# Mutational analysis of an antibody Fv designed against Cx9C motif-containing protein 4

The target is mitochondrial Cx9C motif-containing protein 4 from *Schizosaccharomyces pombe*.

Target sequence: MVDCQKEACNLQSCIQRNQYNQGNCEKFVNDLLLCCKRWYDKNSLTGNEAPHTCPELKPLLRQLSSRNLT

Starting Fv, with heavy chain (HC) and light chain (LC) each numbered sequentially: VH: QVQLVQSGAEVKKPGASVKVSCKGSGYTFTVALIHWVRQAPGQRLEWIGEIFPGNGIARYNQKFKGRVTLTVDISASTAYMELSSLRSEDTAVYYCARQLYLVPEKAIWGQGTLVTVSS VL: DVVMTQSPLSLPVTPGEPASISCRSSQSLLDSLFLSNLNWYLQKPGQSPQLLIYGISNRRSGVPDRFSGSGSGTDFTLKISRVEAEDVGVYYCMQSSQGLPTFGQGTKVEIK

Modelled complex:
């Protein structure tokens, strides 16, 4: 099952590798957001708790829209 | 329930070291940053450093670099802050706090650990 | 280091009246992956700090709507529209968008 832990760790690794320059890590931000979207798409009617690495659905969709990833 | 539970208060003499623990429960310990922050009596909050349990890599406030070491024990879901060469001005409440990228609203803090340094 | 300067440092208020706390940064704050260019915390007596506002103006879930944050650049404000007895404590602003995270001095809000 999708839990987005790898994507969260990949984002952190990118930030550390780039001396905490967050702008160089936009791909990994997008990867985590998209992973979270896939989780909600699969689990929207299940009642299961979203991964702790994922925003609530409304903030998630807002971020995806602002990044043209919808 | 997500919690950060810290070790108990400590009284130390100048020159000694202290190691404060912070046990996380109710979430996957390896995916969230653990920050360490302190507050001396009557003073502002001061960031000490952070550690990512997923890879054990830490970043430090330069003011404390050389005296502070942050570590984790993943199997115990516990982060540690060790401060050496203690001085009276290190008397403070020391906090750990969890941070998740992209989900800042899920930040939580431990209850704090009073460290008193007196001769 | 980015210096955060709060005013006032002490704010006695009458219950039911508004309160306003100012926070100024020594440099303009940048967006952060933390969504936390400017955050506000409340530390109630005997407790650890608790997040009220993140990313300048976003209330944490469960924070009453009488709390609001605003600002941009170097100037930020926390407002409490009608102070209640449970709102007493020390309010801190914090930035984490540039360099290491830094906090303001705190503003002690108390009932007069």
């Amino acid at each position: 099952m999708v839990d987005c832990q790898k994507e969260a760790c990949n984002l952190q690794s990118c930030i550390q590798r780039n001396q905490y320059n967050q702008g160089n890590c936009e791909k990994f931000v997008n990867d985590l957001l998209l992973c979270c979207k896939r989780w909600y798409d699969k689990n929207s009617l299940t009642g299961n708790e979203a991964p702790h690495t994922c925003p609530e659905l409304k903030p998630l969709l807002r971020q995806l829209s602002s990044r043209n990833l919808t | 329930q997500v919690q950060l539970v810290q070790s108990g208060a400590e009284v130390k003499k100048p020159g000694a070291s202290v190691k404060v623990s912070c046990k996380g429960s109710g979430y996957t310990f390896t995916v969230a940053l653990i920050h360490w922050v302190r507050q001396a009596p009557g003073q502002r909050l001061e960031w000490i450093g952070e550690i990512f349990p997923g890879n054990g890599i830490a970043r430090y406030n330069q003011k404390f670099k050389g005296r502070v070491t942050l570590t984790v024990d993943i199997s115990a879901s516990t982060a540690y802050m060790e401060l050496s060469s203690l001085r009276s001005e290190d008397t403070a409440v020391y906090y750990c706090a969890r941070q998740l990228y992209l989900v800042p609203e899920k930040a939580i803090w431990g209850q704090g650990t009073l460290v008193t340094v007196s001769s | 280091d980015v210096v955060m300067t709060q005013s006032p440092l002490s704010l006695p208020v009458t219950p039911g009246e508004p309160a306003s706390i100012s926070c100024r940064s020594s440099q303009s704050l940048l967006d952060s992956l933390f969504l936390s260019n400017l955050n506000w915390y409340l530390q109630k007596p005997g407790q650890s700090p608790q997040l009220l506002i993140y990313g300048i103006s976003n209330r944490r879930s469960g924070v009453p709507d009488r709390f609001s944050g605003s600002g941009s650049g170097t100037d930020f404000t926390l407002k409490i529209s009608r102070v209640e007895a449970e709102d007493v404590g020390v309010y801190y602003c914090m930035q984490s968008s540039q360099g290491l995270p830094t906090f303001g001095q705190g503003t002690k809000v108390e009932i007069k």

All structures and binding effects described here are computed estimates that await experimental confirmation.

## Design 1

In this binder, HC Tyr101 to Leu is predicted to boost binding. The leucine stays against target Leu11 and Gln12 but gives up the tyrosine's contact with Ile15 and hydrogen bond to Gln12. Meanwhile, HC Leu102 reaches target Leu11, and LC Asn58 hydrogen-bonds to target Arg62. The gain may therefore reflect adjustments elsewhere more than the leucine itself. This design becomes the parent sequence.

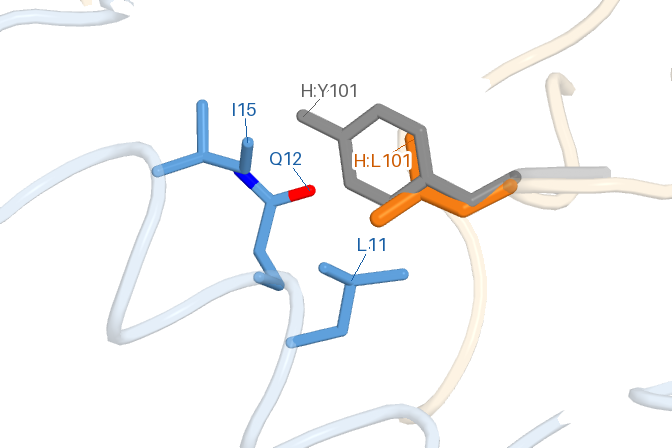
HC Tyr101 to Leu beside target Leu11, Gln12 and Ile15, with the old side chain gray, the new one orange and target residues blue. Dashes in these pictures mark polar contacts in a single prediction; the text follows the consensus of the predictions, so the two can differ.

## Design 2

The predicted effect of LC Asn58 to Tyr and LC Gln98 to Gly is slightly improved target engagement. LC Tyr58 retains the hydrogen bond to target Arg62 and also lies against it, a pairing that suits an aromatic ring and a flat, charged guanidinium group. LC Gly98 only grazes target Tyr20, where the glutamine has no stable contact. Their contributions cannot be separated, and both mutations are carried forward.

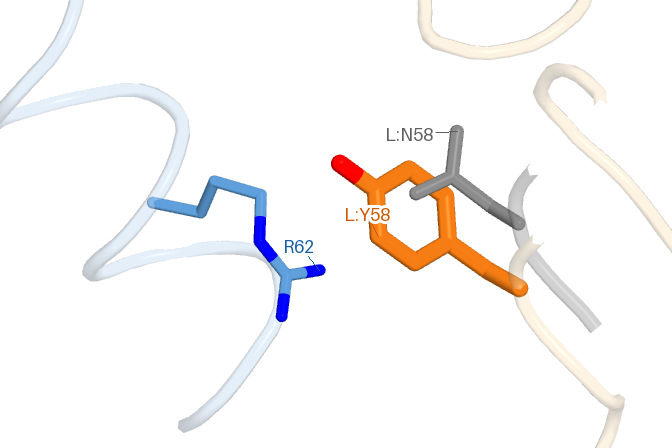
LC Asn58 to Tyr beside target Arg62.

## Design 3

Following HC Gly54 to Phe, HC Leu101 to Tyr and LC Arg60 to Lys, predicted affinity stays near that of the parent sequence. HC Phe54 reaches target Cys9, while HC Tyr101 exchanges target Gln12 for Ile15 and a hydrogen bond to Gln22. LC position 60 remains out of contact. HC Val31 loses target Cys9 and Thr53, possibly offsetting the additions. The parent sequence is retained.

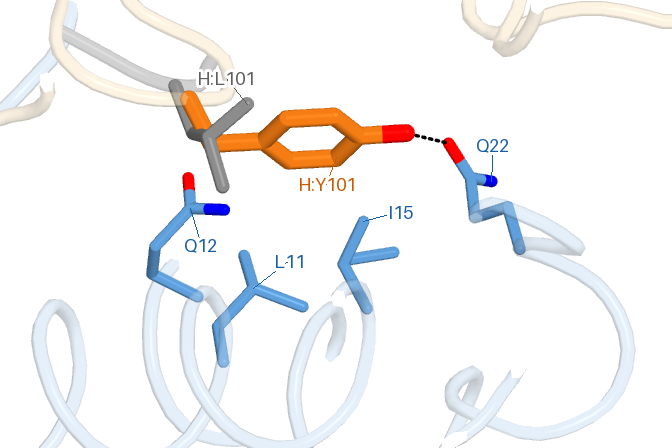
HC Leu101 to Tyr with target Leu11, Gln12, Ile15 and Gln22.

## Design 4

Between the parent sequence and a variant carrying HC Glu50 to Met, HC Phe52 to Tyr, HC Ile57 to Ser and LC Gly98 to Tyr, the better predicted binder is by far the parent. HC Met50 cannot reproduce the glutamate's hydrogen bond to target Tyr20, HC Tyr52 shifts from target Cys9 toward Gln16, and the small HC Ser57 scarcely reaches target Gln16. LC Tyr98 finds no lasting partner. HC Thr28 and Val31 also lose their packing on target Gln5, suggesting a looser fit along this helix. The mutations are discarded.

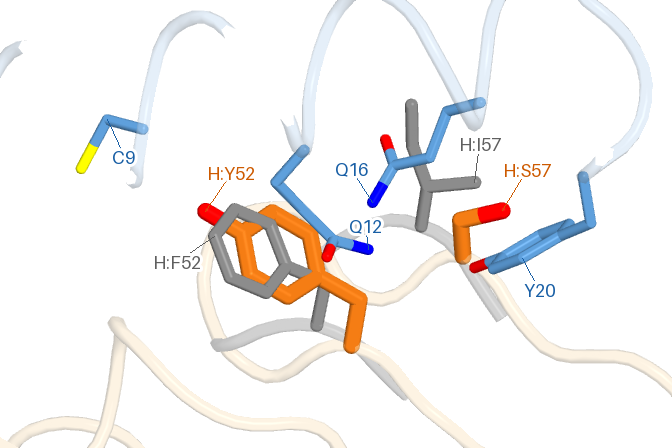
HC Phe52 to Tyr and HC Ile57 to Ser with target Cys9, Gln12, Gln16 and Tyr20.

## Design 5

Against the target, the variant with HC Leu33 to Thr, HC Phe52 to Met, LC Leu33 to Tyr and LC Tyr58 to Asp is predicted to perform worse than the parent sequence. HC Thr33 hydrogen-bonds to target Gln12, and LC Asp58 forms salt bridges with target Lys58 and Arg62. However, HC Met52 loses target Cys9, and LC Tyr33 lacks the backbone hydrogen bond to target Gln22. New polar pairs must pay for shedding water and may not compensate. Nothing is carried forward.

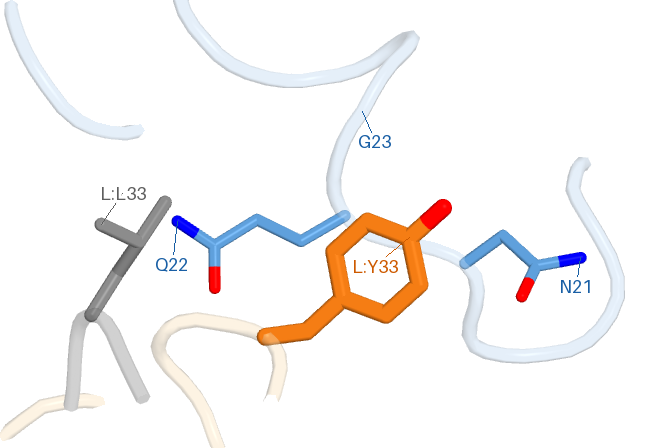
LC Leu33 to Tyr near target Asn21, Gln22 and Gly23, with the old binder superimposed on the new pose.

## Design 6

In this binder, HC Leu33 to Phe, HC Leu101 to Tyr and LC Arg60 to Lys are not expected to alter binding appreciably. HC Phe33 extends from target Gln12 to Gln16. HC Tyr101 leaves target Leu11 for Ile15 and Tyr20, and its backbone hydrogen-bonds to Gln12. LC Lys60 stays clear of the target. These gains may be cancelled as HC Phe52 leaves target Cys9 and HC Leu100 leaves target His52. The parent sequence stands.

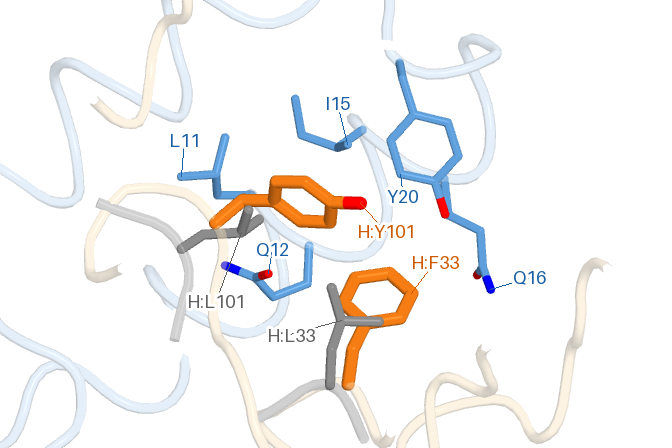
HC Leu101 to Tyr and HC Leu33 to Phe with target Leu11, Gln12, Ile15, Gln16 and Tyr20.

## Design 7

The computed effect of HC Gln99 to Phe, HC Leu100 to Ala, HC Leu101 to Tyr and LC Tyr58 to Asn is slightly reduced engagement. HC Ala100 no longer reaches target His52, and HC Tyr101 meets target Ile15 instead of Leu11 and Gln12. LC Asn58 keeps only the hydrogen bond to target Arg62, while HC position 99 still has no partner. Thinner packing plausibly explains the small decline, and the design is set aside.

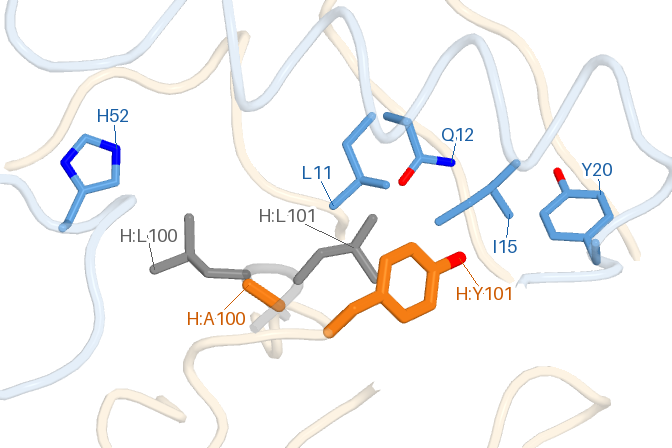
HC Leu101 to Tyr and HC Leu100 to Ala with target Leu11, Gln12, Ile15, Tyr20 and His52.

## Design 8

Following HC Leu101 to Tyr alone, modelled affinity is maintained. The tyrosine recovers target Ile15 and the hydrogen bond to Gln12, while HC Val31 loses target Cys9 and HC Leu33 loses target Gln12. The advantage of leucine in design 1 thus appears to depend on context, since either side chain serves here. The parent sequence keeps leucine.

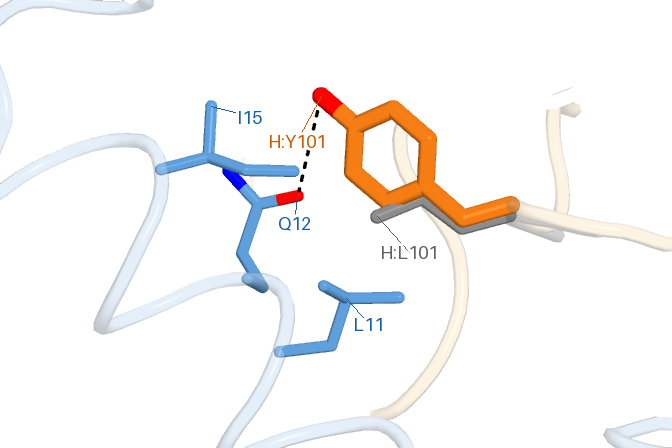
HC Leu101 to Tyr beside target Leu11, Gln12 and Ile15.

## Design 9

Of the parent sequence and the variant with HC Leu101 to Phe, LC Leu33 to Pro and LC Tyr58 to Asn, the parent is predicted to bind better and is kept. HC Phe101 trades target Gln12 for Ile15, and LC Asn58 gives up packing against target Arg62. LC Pro33 loses the backbone hydrogen bond to target Gln22, meeting Val29, Gln63 and Arg67 instead. Proline restricts the backbone and lacks an amide hydrogen, so it may reshape this loop, although its effect is not isolated.

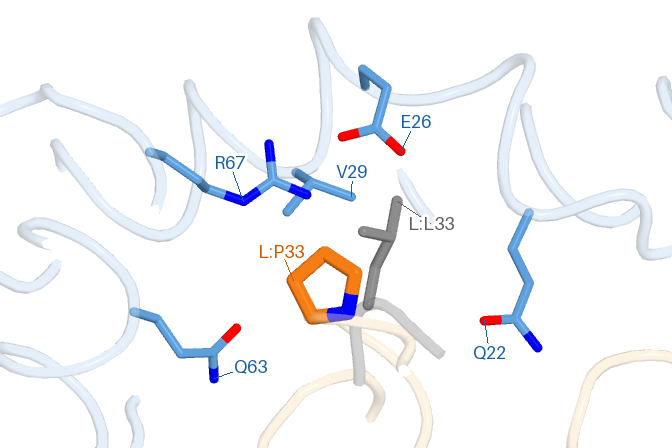
LC Leu33 to Pro with target Gln22, Glu26, Val29, Gln63 and Arg67.

## Design 10

The variant with HC Phe52 to Ala, HC Arg59 to Met and HC Leu101 to Tyr is predicted to perform far worse than the parent sequence. Removing the HC Phe52 ring removes its contacts with target Cys9 and Gln12, and HC Met59 leaves target Tyr20 for Gln16 and Gln19. HC Tyr101 rests on target Gln12 and Ile15. Because that mutation is neutral alone, the changes at HC positions 52 and 59 are the likelier causes. None is adopted.

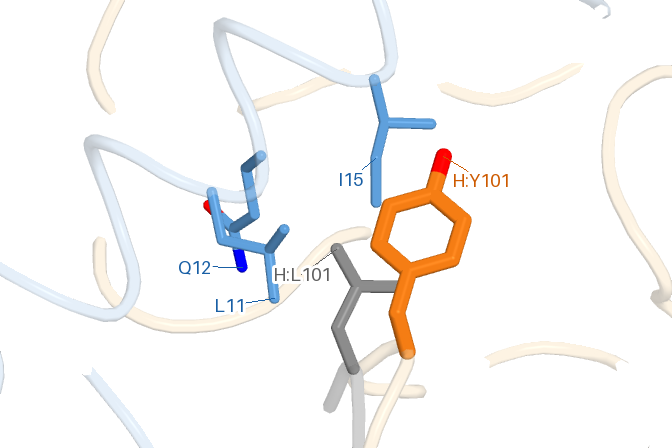
HC Leu101 to Tyr with target Leu11, Gln12 and Ile15.

## Design 11

In this binder, LC Leu35 to Asn and LC Tyr58 to Asn leave predicted binding essentially unchanged. LC Asn35 touches target Gln63 as the leucine does, and LC Asn58 preserves the hydrogen bond to target Arg62 without the ring's packing. The ring therefore seems dispensable, at least in this combination. The parent sequence is retained.

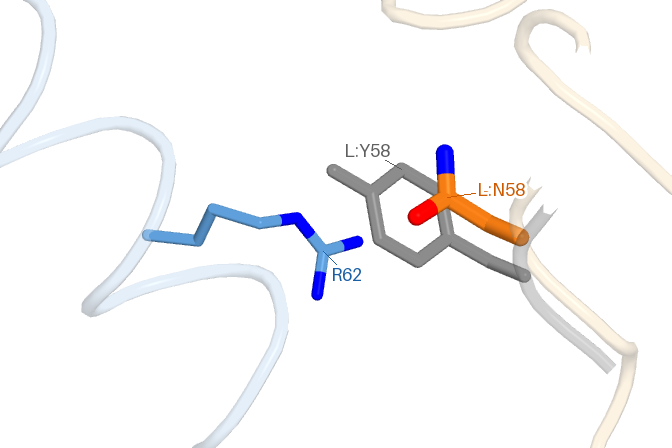
LC Tyr58 to Asn beside target Arg62.

## Design 12

The predicted effect of HC Leu33 to Phe, HC Gln99 to Tyr, HC Leu101 to Tyr and HC Lys106 to Arg is slightly improved engagement. HC Phe33 now spans target Gln12, Gln16 and Tyr20, while HC Tyr101 covers target Gln12, Ile15 and Tyr20. HC Arg106 keeps the lysine's contact with target His52 and hydrogen bond to the Cys54 backbone, but loses the bond to Pro51. HC Tyr99 makes no persistent contact.

The rings at HC positions 33 and 101 also occur in the neutral design 6, so the other mutations may contribute in ways the contacts do not reveal. All four enter the parent sequence.

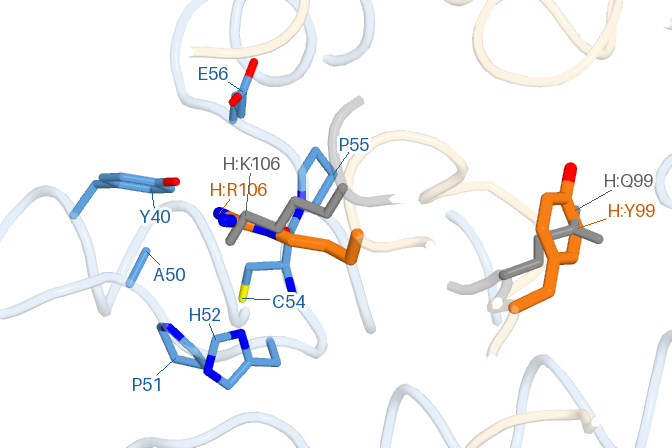
HC Lys106 to Arg and HC Gln99 to Tyr with target residues including Pro51, His52 and Cys54.

## Design 13

Following HC Gly54 to Phe, LC Arg60 to Lys and LC Pro101 to Leu, computed affinity increases. HC Phe54 takes over target Cys9 from HC Phe52, placing a nonpolar ring against a sulfur-containing side chain. LC Lys60, like the arginine, only brushes target Glu56, and LC position 101 remains out of contact. The first two mutations bring no net gain in design 3, so the benefit may depend on the new background or on an indirect effect of LC Leu101. All three are carried forward.

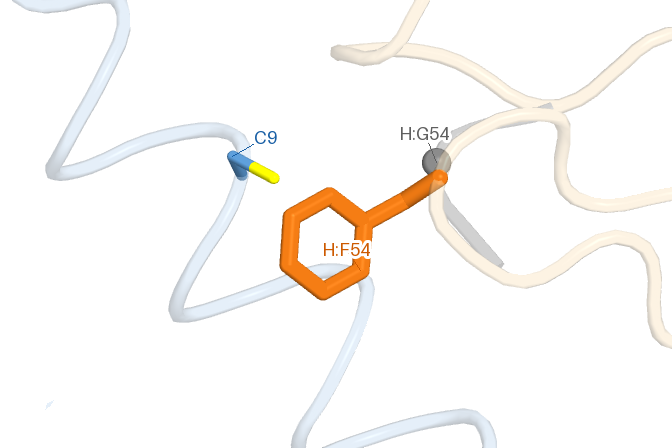
HC Gly54 to Phe beside target Cys9.

## Design 14

Of the parent sequence and the variant with HC Glu105 to Asn and HC Arg106 to His, neither is predicted to bind better. HC Asn105 hydrogen-bonds to the target backbone at Cys54 rather than Glu56. HC His106 keeps target His52 and Cys54 and adds a bond to the Pro51 backbone. This target loop offers backbone groups that several polar side chains can apparently satisfy. The parent sequence stands.

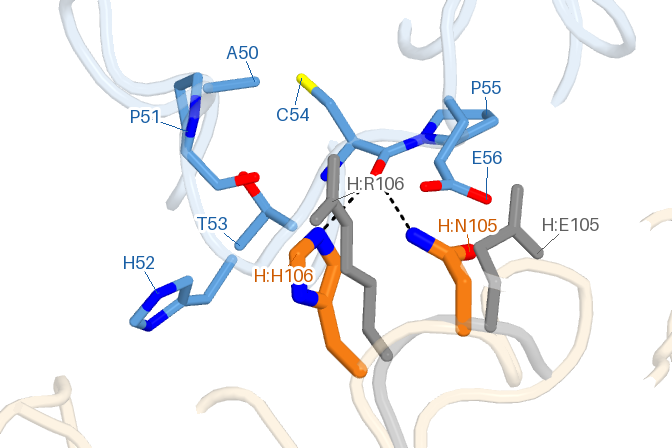
HC Arg106 to His and HC Glu105 to Asn along the target loop from Ala50 to Glu56.

## Design 15

The variant with HC Tyr27 to Leu, HC Thr28 to Asn, HC Glu105 to Tyr and LC Arg59 to Asn is expected to perform worse than the parent sequence. HC Asn28 loses the threonine's hydrogen bond to target Gln5. HC Leu27 still meets target His52, but HC Val2 loses that contact and HC Arg98 no longer bonds to the His52 backbone. HC Tyr105 moves its hydrogen bond from target Glu56 to Cys54, while LC position 59 stays peripheral. Weaker anchoring at target Gln5 and His52 may be responsible, and the mutations are dropped.

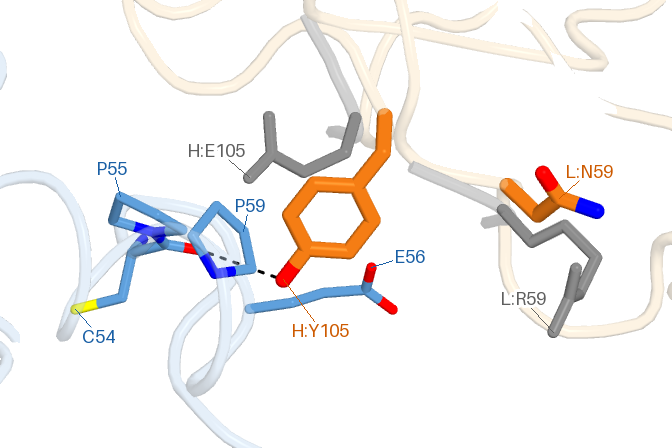
HC Glu105 to Tyr and LC Arg59 to Asn with target Cys54, Pro55, Glu56 and Pro59.

## Design 16

In this binder, HC Thr28 to Ser, HC Arg59 to Ile, LC Asp31 to Gln and LC Gly98 to Glu are predicted to reduce binding. The mutated sites offer little explanation: HC Ser28 still hydrogen-bonds to target Gln5, HC Ile59 still meets target Tyr20, LC Gln31 gains a hydrogen bond to target Gln22, and LC Glu98 only skims target Tyr20. The cost may be indirect, since HC Phe33 loses target Gln12 and Gln16 and HC Glu105 approaches the like charge of target Glu56. The parent sequence is kept.

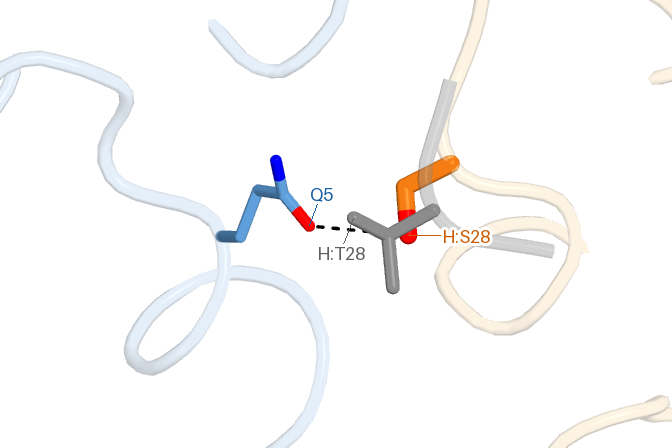
HC Thr28 to Ser beside target Gln5.

## Final design and interface preferences

Design 13 is the best overall and is predicted to bind far better than the starting Fv, with a confidently modelled interface. It carries HC Leu33 to Phe, Gly54 to Phe, Gln99 to Tyr and Lys106 to Arg, together with LC Asn58 to Tyr, Arg60 to Lys, Gln98 to Gly and Pro101 to Leu.

Final sequence: VH: QVQLVQSGAEVKKPGASVKVSCKGSGYTFTVAFIHWVRQAPGQRLEWIGEIFPFNGIARYNQKFKGRVTLTVDISASTAYMELSSLRSEDTAVYYCARYLYLVPERAIWGQGTLVTVSS VL: DVVMTQSPLSLPVTPGEPASISCRSSQSLLDSLFLSNLNWYLQKPGQSPQLLIYGISYRKSGVPDRFSGSGSGTDFTLKISRVEAEDVGVYYCMQSSGGLLTFGQGTKVEIK

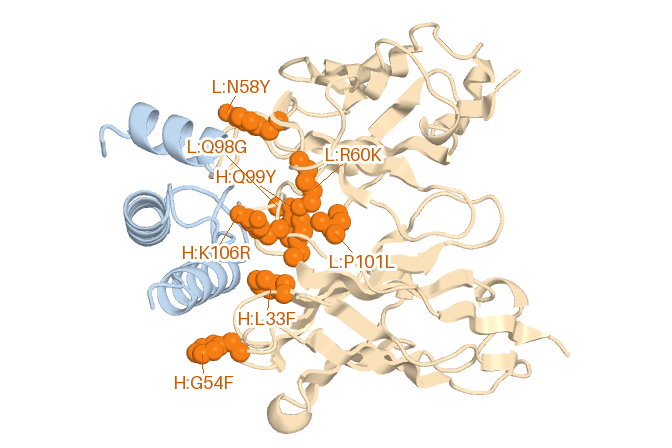
The final complex, with the target pale blue, the binder pale orange and side chains that differ from the start as orange spheres.

The predictions favor aromatic coverage of the target surface from Cys9 to Tyr20, supplied by HC Phe33, Phe52 and Phe54, with tyrosine or leucine at HC position 101. Around it, they favor hydrogen-bonding side chains: HC Thr28 for target Gln5, HC Asn55 for target Gln16, HC Glu50 for target Tyr20, and tyrosine or asparagine at LC position 58 for target Arg62. The target loop from Pro51 to Glu56 accepts varied polar partners at HC positions 105 and 106, with HC Tyr27 and Arg98 holding target His52.

The predictions disfavor replacing HC Phe52, HC Arg59 or LC Leu33, which rest on target Gln12, Tyr20 and Gln22 respectively. Every design that does so fares worse, although each also carries other mutations. Overall, they favor preserving this packing over exchanging it for new salt bridges or hydrogen bonds.